The surface in question, on an mRNA interferase from Caulobacter sp. BK020, spans a loop, neighbouring strands and the edge of a helix. The binder is a nanobody. Every structure and binding outcome here comes from computation, with nothing measured in an experiment.

Target sequence: MVTGGDVARGEVWLANFDPTIGREIQKTRPCVIVSPNELNTTVRTLLVVPMTTKGWVTSFRVPVVFNGKDGLLVPDQMRSIDRRRLRKKLGALAADELETLLGVVRTIFET

Starting nanobody: DVQLVESGGGLVQPGGSLRLSCAASESSISSKLMAWYRQGPGEQRELVAVIYPSGDTGYADSVKGRFTISRDNAKNMVYLLMSNLRPEDTAVYYCNRSVNSPWGQGTQVTVSS

Predicted starting complex, target first:
Amino acid sequence: MVTGGDVARGEVWLANFDPTIGREIQKTRPCVIVSPNELNTTVRTLLVVPMTTKGWVTSFRVPVVFNGKDGLLVPDQMRSIDRRRLRKKLGALAADELETLLGVVRTIFET
Amino acid sequence: DVQLVESGGGLVQPGGSLRLSCAASESSISSKLMAWYRQGPGEQRELVAVIYPSGDTGYADSVKGRFTISRDNAKNMVYLLMSNLRPEDTAVYYCNRSVNSPWGQGTQVTVSS
């Protein structure tokens, strides 16, 4: 189980997403921490964006290569999770990758 | 640092085809994912297609089946073959090597009857 004190925005963690409904991402999958560090140090829940190895490209999804593997960040399935769902730190996005992801997240919420 | 120049845009009738090119210089693109984005009038820039270093590709739903991304690593080029074009495909098209800044000038595609 993962402690609450060592999670930062931009880090990639393996996390358990079960149970889910419908076409939501299921099982244990990589995800990117997108909640700000101020929140990450004070509350138990985290905002995360799942990563999939293959998938449906949409205008809001962000292709990446992570740890030598093709991947796709899925901001449209961003969710709040309890940090106890985190299993293993896999690394972190490069700063420019994180900035692009956060830009897309902002765009999803623009009116 | 890689420099990217888009070309091949133009005015085309609905149902028509265009092939966009993205010329890279300074550095090889063979180990990089490459992508095409577009920005329509008054819209946000959106991902259209991606090609990974593995050769795998991905497409936005709005263009799947009509657009094909490809690359020629020997020429350091990325292409977007657009067919069965529709008025909603009207946009400035940009290529990018994943998350790089700054964006180039882009190439205008206009689809009108």

Numbering runs sequentially along each chain, not by an antibody scheme. Substitutions are always in the binder, and each step is compared with the template, the best design so far.

Step 1 makes p.Gly58Leu in CDR2. The starting design has no reliable pose, so Gly58 has no known contacts. Is this a neutral change for binding?

Result: No, it is predicted to be highly beneficial, and the variant becomes the template. Leu58 rests against target Val57 and Leu72. A hydrophobic side chain where glycine had none probably anchors the nanobody on this greasy patch.

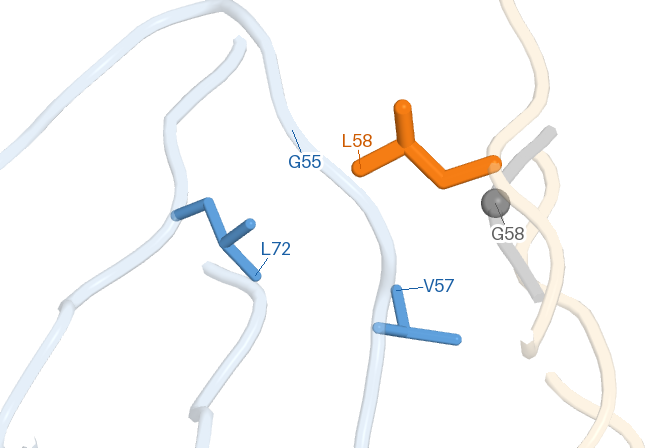
The p.Gly58Leu site with target Gly55, Val57 and Leu72, in a scheme where old side chains are gray, new ones orange and target residues blue. Only one of the repeated predictions is pictured each time, with dashes for its possible hydrogen bonds; only those that persist from model to model count as bonds in the text.

Step 2 makes p.Leu33Asp + p.Tyr52Val. Leu33, in CDR1, lies against target Pro63, Val64 and Val65. Tyr52, in CDR2, touches target Asp70 and hydrogen-bonds to the backbone of target Gly71. Would you keep this variant or drop it?

Result: Drop it; predicted binding suffers greatly. No dependable pose remains. Placing a charge on a nonpolar strand and removing an aromatic ring could both be responsible.

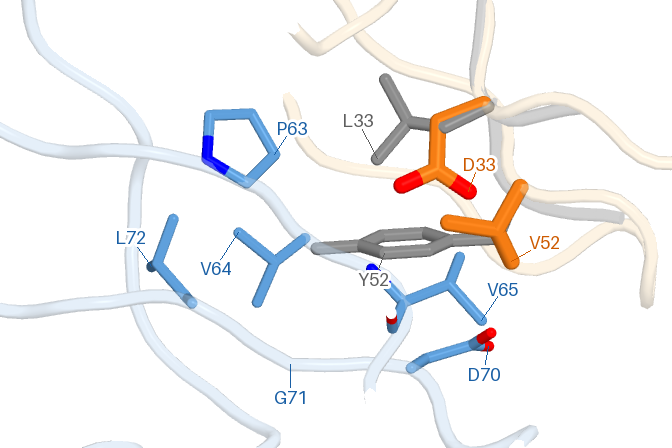
The p.Leu33Asp + p.Tyr52Val variant laid onto the template's pose, with target Pro63 to Val65, Asp70 and Gly71.

Step 3 makes p.Tyr52Leu alone, replacing the ring beside target Asp70 and Gly71. Does the variant bind more tightly than the template?

Result: No, far less tightly, by prediction. The pose becomes uncertain, suggesting that hydrophobicity alone cannot replace tyrosine's shape and hydrogen bond.

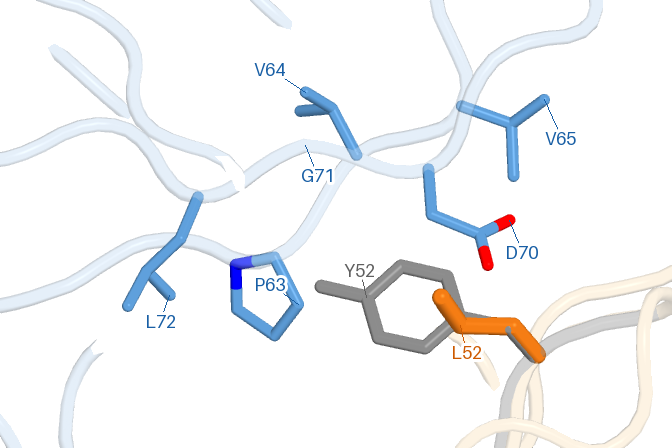
The p.Tyr52Leu variant laid onto the template's pose, near target Asp70 and Gly71.

Step 4 makes p.Tyr52Phe, removing only the hydroxyl from the residue that bonds to target Gly71. Should you worry about binding?

Result: Yes, it is predicted to worsen. Phe52 touches target Pro63 and Asp70, but the hydrogen bond is gone. The ring apparently sustains the pose, while the hydroxyl adds grip.

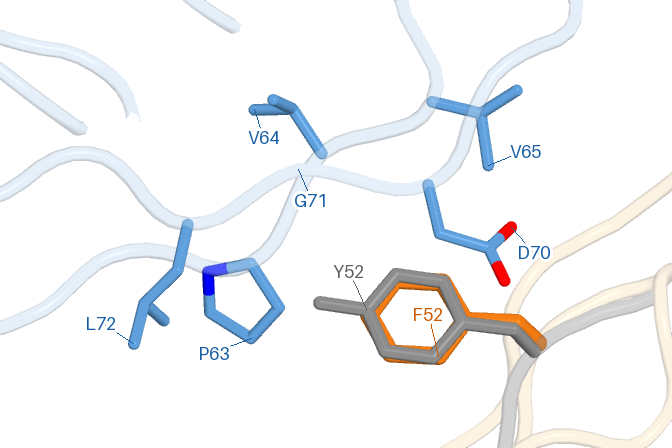
The p.Tyr52Phe site with target Pro63, Asp70 and Gly71.

Step 5 makes p.Leu33Pro, where leucine covers target Pro63 to Val65. Is this predicted to strengthen or weaken binding?

Result: To weaken it. Pro33 touches the same residues, and binder Tyr52 gains target Pro63. In CDR3, Asn100 loses its hydrogen bonds to target Asp96 and Thr100 but finds the backbone of target Glu99, while binder Ser98 bonds to target Thr100. These exchanges give no clear explanation, though proline may distort the binder's backbone.

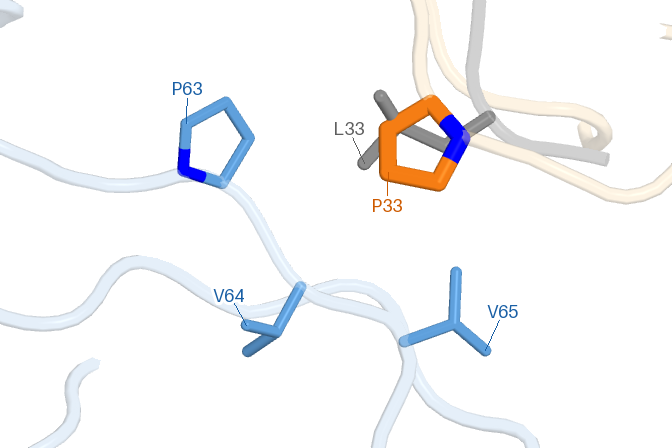
The p.Leu33Pro site with target Pro63, Val64 and Val65.

Step 6 makes p.Tyr52Asn, putting a small amide in place of the ring by target Asp70 and Gly71. Is the variant a weaker or stronger partner?

Result: Much weaker, the prediction says, with no settled pose. Asparagine can form hydrogen bonds but probably lacks the reach and flat surface needed here.

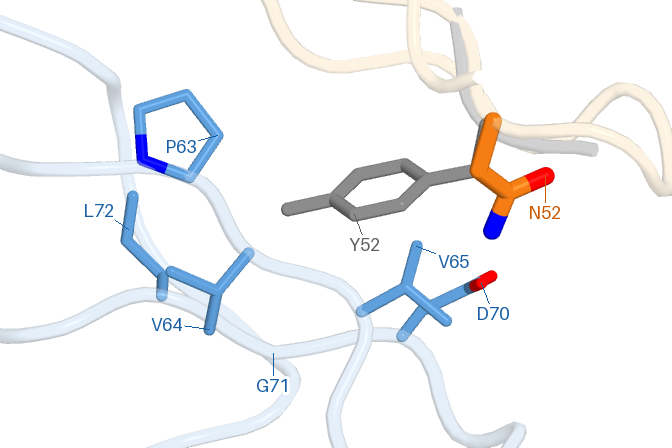
The p.Tyr52Asn variant laid onto the template's pose, near target Asp70 and Gly71.

Step 7 makes p.Asn100Asp. Binder Asn100 hydrogen-bonds to target Thr100 and the backbone of target Asp96. Is this change neutral?

Result: No, it is predicted to be detrimental. Asp100 keeps the threonine bond but loses the backbone one, and sits against target Asp96. The two negative charges likely repel.

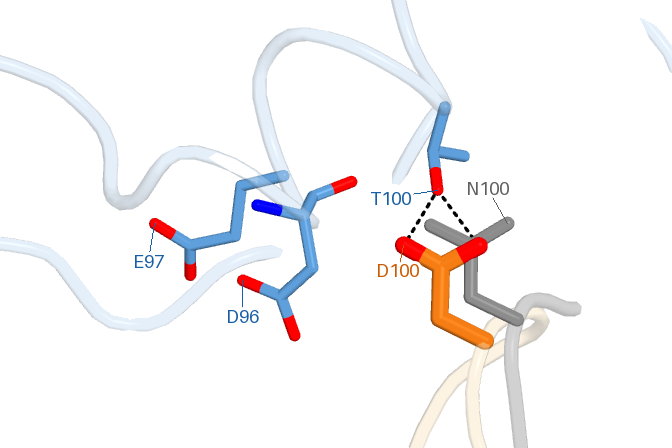
The p.Asn100Asp site with target Asp96, Glu97 and Thr100.

Step 8 makes p.Tyr52Met + p.Asn100Thr, altering the binder's hydrogen-bond partners for target Gly71, Asp96 and Thr100. Keep it or drop it?

Result: Drop it; expected binding falls sharply, and no pose is trustworthy. The other nonaromatic replacements at 52 make methionine a suspect, but threonine's share is unknown.

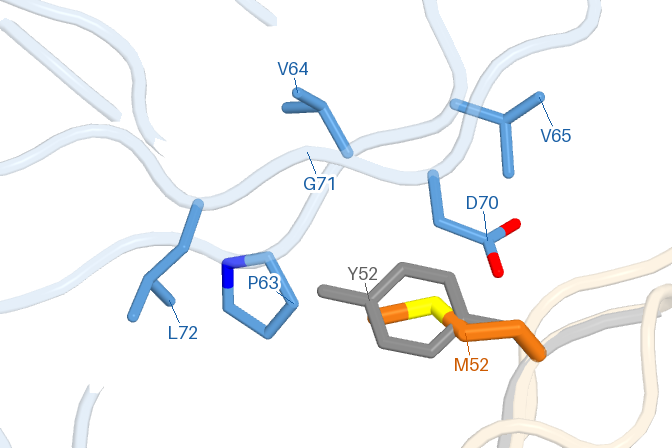
The p.Tyr52Met site with target Asp70 and Gly71.

Step 9 makes p.Tyr52Phe + p.Pro53Tyr. Tyr52 bonds to target Gly71, and its neighbour Pro53 touches target Val65. Does this variant bind more tightly?

Result: No, it is modelled as binding far less tightly. The pose is lost, whereas Phe52 alone retained one. Tyr53 therefore seems to add harm, perhaps through bulk or a changed loop shape.

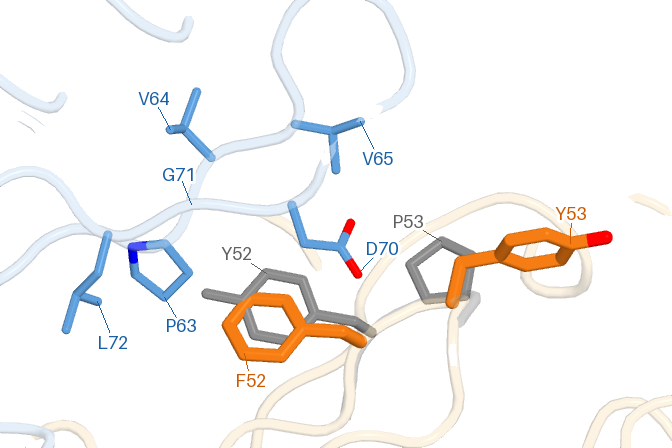
The p.Tyr52Phe + p.Pro53Tyr sites with target Val65, Asp70 and Gly71.

Step 10 makes p.Leu33Ile + p.Val99Pro. Leu33 covers target Pro63 to Val65, and Val99, in CDR3, touches target Thr100. Is there cause to fear for binding?

Result: No, the prediction improves, and both substitutions enter the template. Each new residue keeps its predecessor's contacts. Binder Tyr52 now reaches target Pro63 and takes up target Val65, which binder Pro53 leaves, and binder Asn100 loses its bond to target Asp96. A better fit at 33 or a stiffer CDR3 might explain the gain; neither is isolated.

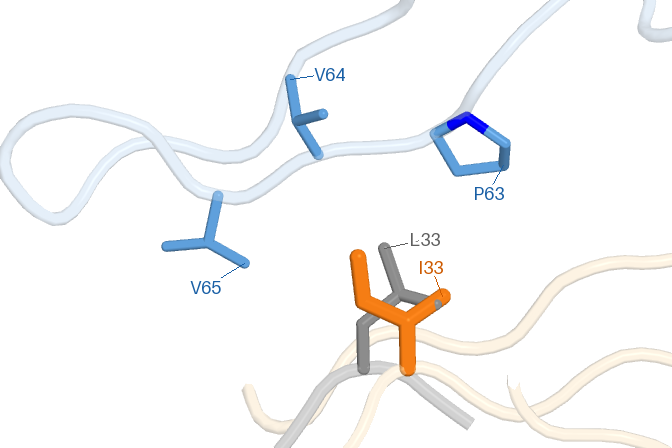
The p.Leu33Ile site with target Pro63, Val64 and Val65.

Step 11 makes p.Ile33Tyr + p.Tyr52Phe. Ile33 lies along target Pro63 to Val65, while Tyr52 touches target Pro63, Val65 and Asp70 and bonds to Gly71. Will predicted binding strengthen or weaken?

Result: It weakens greatly. Tyr33 hydrogen-bonds to the backbone of target Pro63, but both new residues lose target Val65, and the Gly71 bond disappears. Binder Pro53 returning to that valine evidently does not compensate.

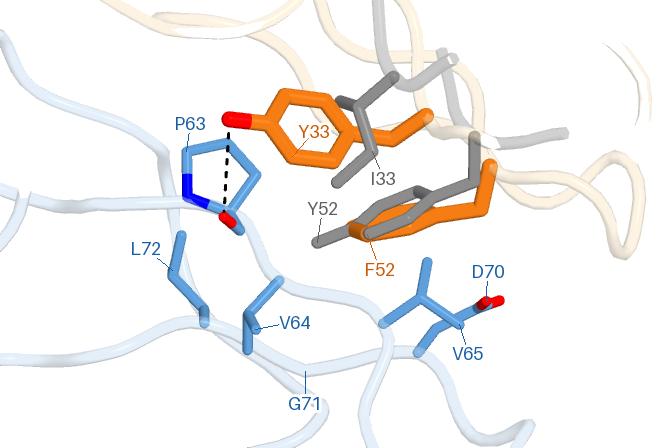
The p.Ile33Tyr + p.Tyr52Phe sites with target Pro63 to Val65, Asp70 and Gly71.

Step 12 makes p.Tyr52Trp, enlarging the ring that spans target Pro63, Val65, Asp70 and Gly71. Is this a weaker or stronger partner?

Result: Weaker, as computed. Trp52 keeps target Pro63 and Asp70 but leaves Val65, and bonds to the backbone of Val64 instead of Gly71. Binder Leu47 loses target Pro63 and binder Leu58 loses target Leu72, while other contacts form. The larger ring probably shifts the whole fit.

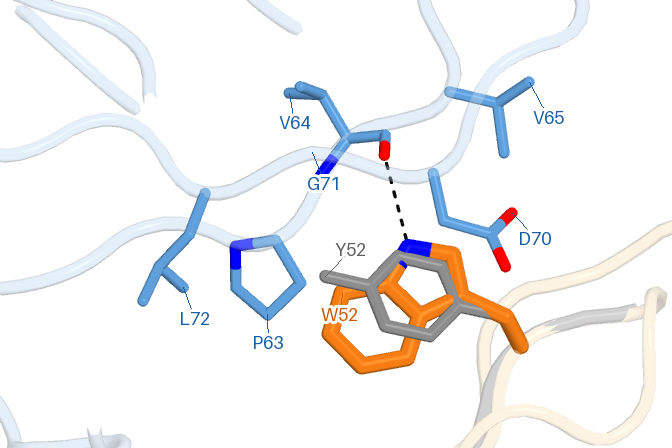
The p.Tyr52Trp site with target Pro63 to Val65, Asp70 and Gly71.

Step 13 makes p.Ile33Trp + p.Asn100Trp. Ile33 covers target Pro63 to Val65, and binder Asn100 bonds to target Thr100. Is the pair neutral?

Result: No, it is predicted to be very detrimental. Like Tyr33, Trp33 bonds to the backbone of target Pro63 and loses Val65. Binder Trp100 lies on target Thr100, Gly103 and Val104 without a hydrogen bond, and binder Pro99 loses its contact. Either ring may be too bulky.

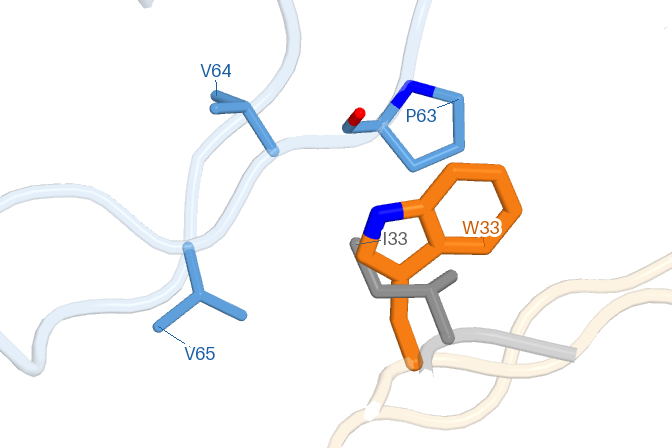
The p.Ile33Trp site with target Pro63, Val64 and Val65.

Step 14 makes p.Tyr52Phe alone on the current template, where tyrosine meets target Pro63, Val65, Asp70 and Gly71. Would you keep it?

Result: Drop it; predicted binding suffers. Phe52 retains only target Pro63 and Asp70, again pointing to the hydroxyl's value. The decline is smaller than in step 11, so Tyr33 probably did additional harm there.

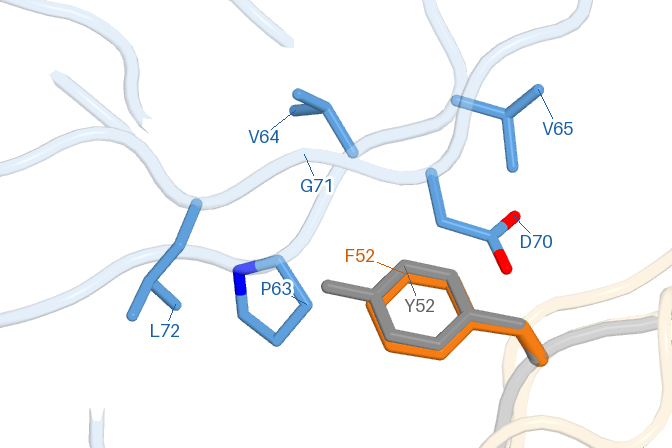
The p.Tyr52Phe site with target Pro63, Val65, Asp70 and Gly71.

Step 15 makes p.Ser98Tyr in CDR3, where serine only grazes target Thr100. Does the variant bind more tightly?

Result: Yes, more tightly in the prediction, and it becomes the template. Tyr98 settles against target Val62 and Pro63. Covering this nonpolar surface seems to outweigh the loss of binder Leu47's contact with target Pro63 and binder Asn100's bond to target Thr100.

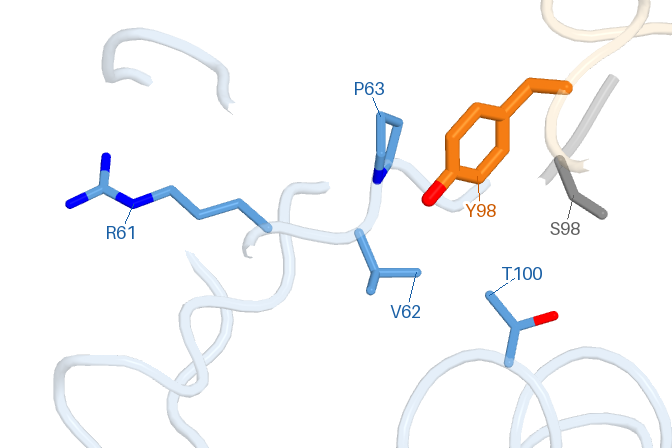
The p.Ser98Tyr site with target Arg61, Val62, Pro63 and Thr100.

Step 16 makes p.Tyr52Trp + p.Ser54Asn. Tyr52 holds its contacts from target Pro63 to Gly71, and Ser54, also in CDR2, hydrogen-bonds to target Asp70. Should you be worried?

Result: Yes, binding is predicted to worsen severely, with no reliable pose. Trp52 alone kept a pose on an earlier template, so disturbing both neighbouring hydrogen bonds may be too much.

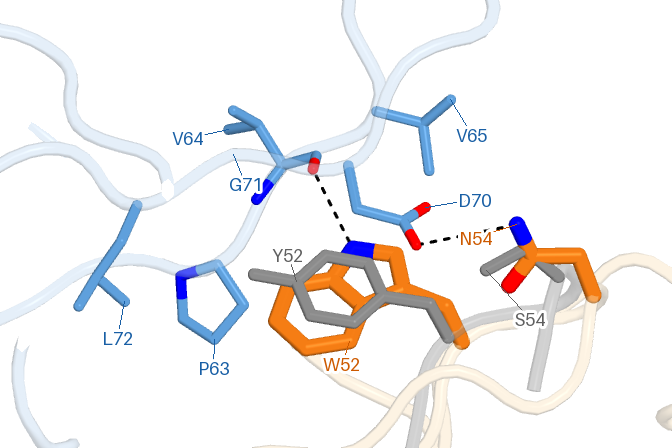
The p.Tyr52Trp + p.Ser54Asn sites with target Asp70 and Gly71.

Step 17 makes p.Tyr98Ala, removing the ring from target Val62 and Pro63. Is this predicted to strengthen or weaken binding?

Result: To weaken it greatly. Ala98 makes no lasting contact, although binder Pro99 gains target Asp96. This supports the idea that the ring's packing drove the gain in step 15.

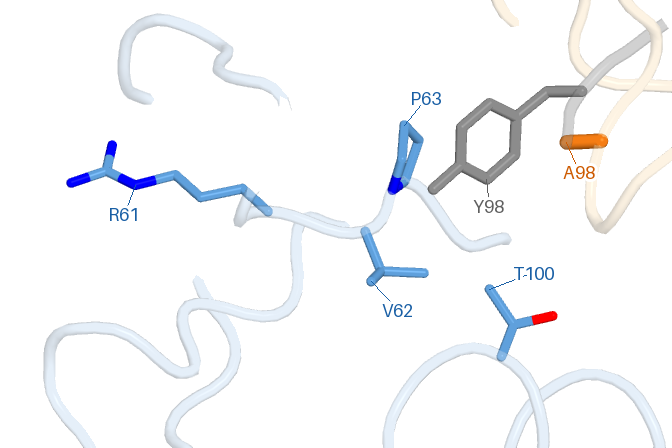
The p.Tyr98Ala site with target Val62 and Pro63.

Step 18 makes p.Pro99Ser, where proline touches target Thr100. Is the variant a weaker or stronger partner?

Result: Weaker, the model suggests. Ser99 still touches that threonine, and binder Tyr98 even gains a bond to the backbone of target Arg61. The contacts do not explain the decline; proline may help by stiffening CDR3.

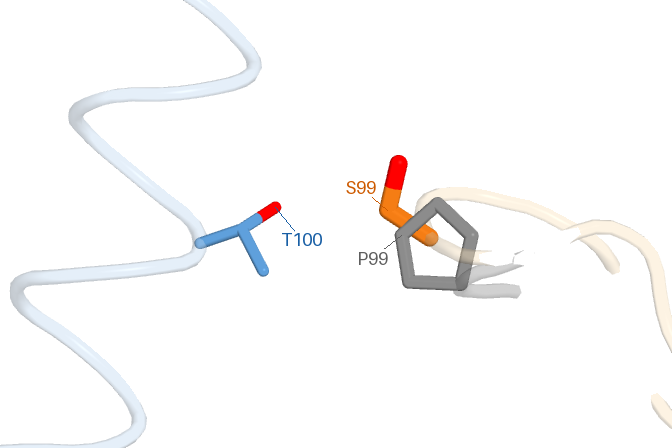
The p.Pro99Ser site with target Thr100.

The best design is the step 15 template, carrying p.Leu33Ile + p.Gly58Leu + p.Ser98Tyr + p.Val99Pro. It has a confidently modelled interface and is predicted to bind far better than the start.

Final nanobody: DVQLVESGGGLVQPGGSLRLSCAASESSISSKIMAWYRQGPGEQRELVAVIYPSGDTLYADSVKGRFTISRDNAKNMVYLLMSNLRPEDTAVYYCNRYPNSPWGQGTQVTVSS

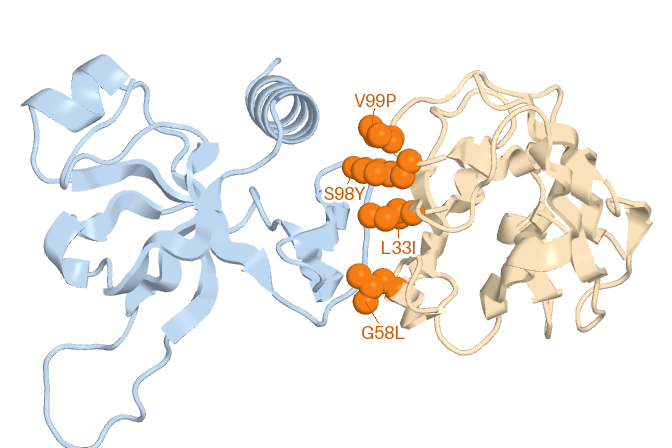
The final complex, with the target pale blue, the binder pale orange and side chains that differ from the start as orange spheres.

The predictions favor a binder that covers this target's nonpolar patches: leucine at 58 against target Val57 and Leu72, a medium aliphatic residue such as isoleucine at 33 along target Pro63 to Val65, and tyrosine's ring at 98 on target Val62 and Pro63. At binder position 52 they favor tyrosine over every replacement tried, probably because it combines ring packing with a bond to target Gly71. Proline at 99 does better than serine. Binder Ser54's bond to target Asp70 and binder Tyr59's backbone bond to target Val57 also belong to the interface, though neither is tested alone.

The predictions argue against nonaromatic residues at binder position 52, proline at 33, a small residue at 98 and a negative charge at 100, beside target Asp96. Large rings at 33 and 53 also look unfavorable, on evidence from paired substitutions.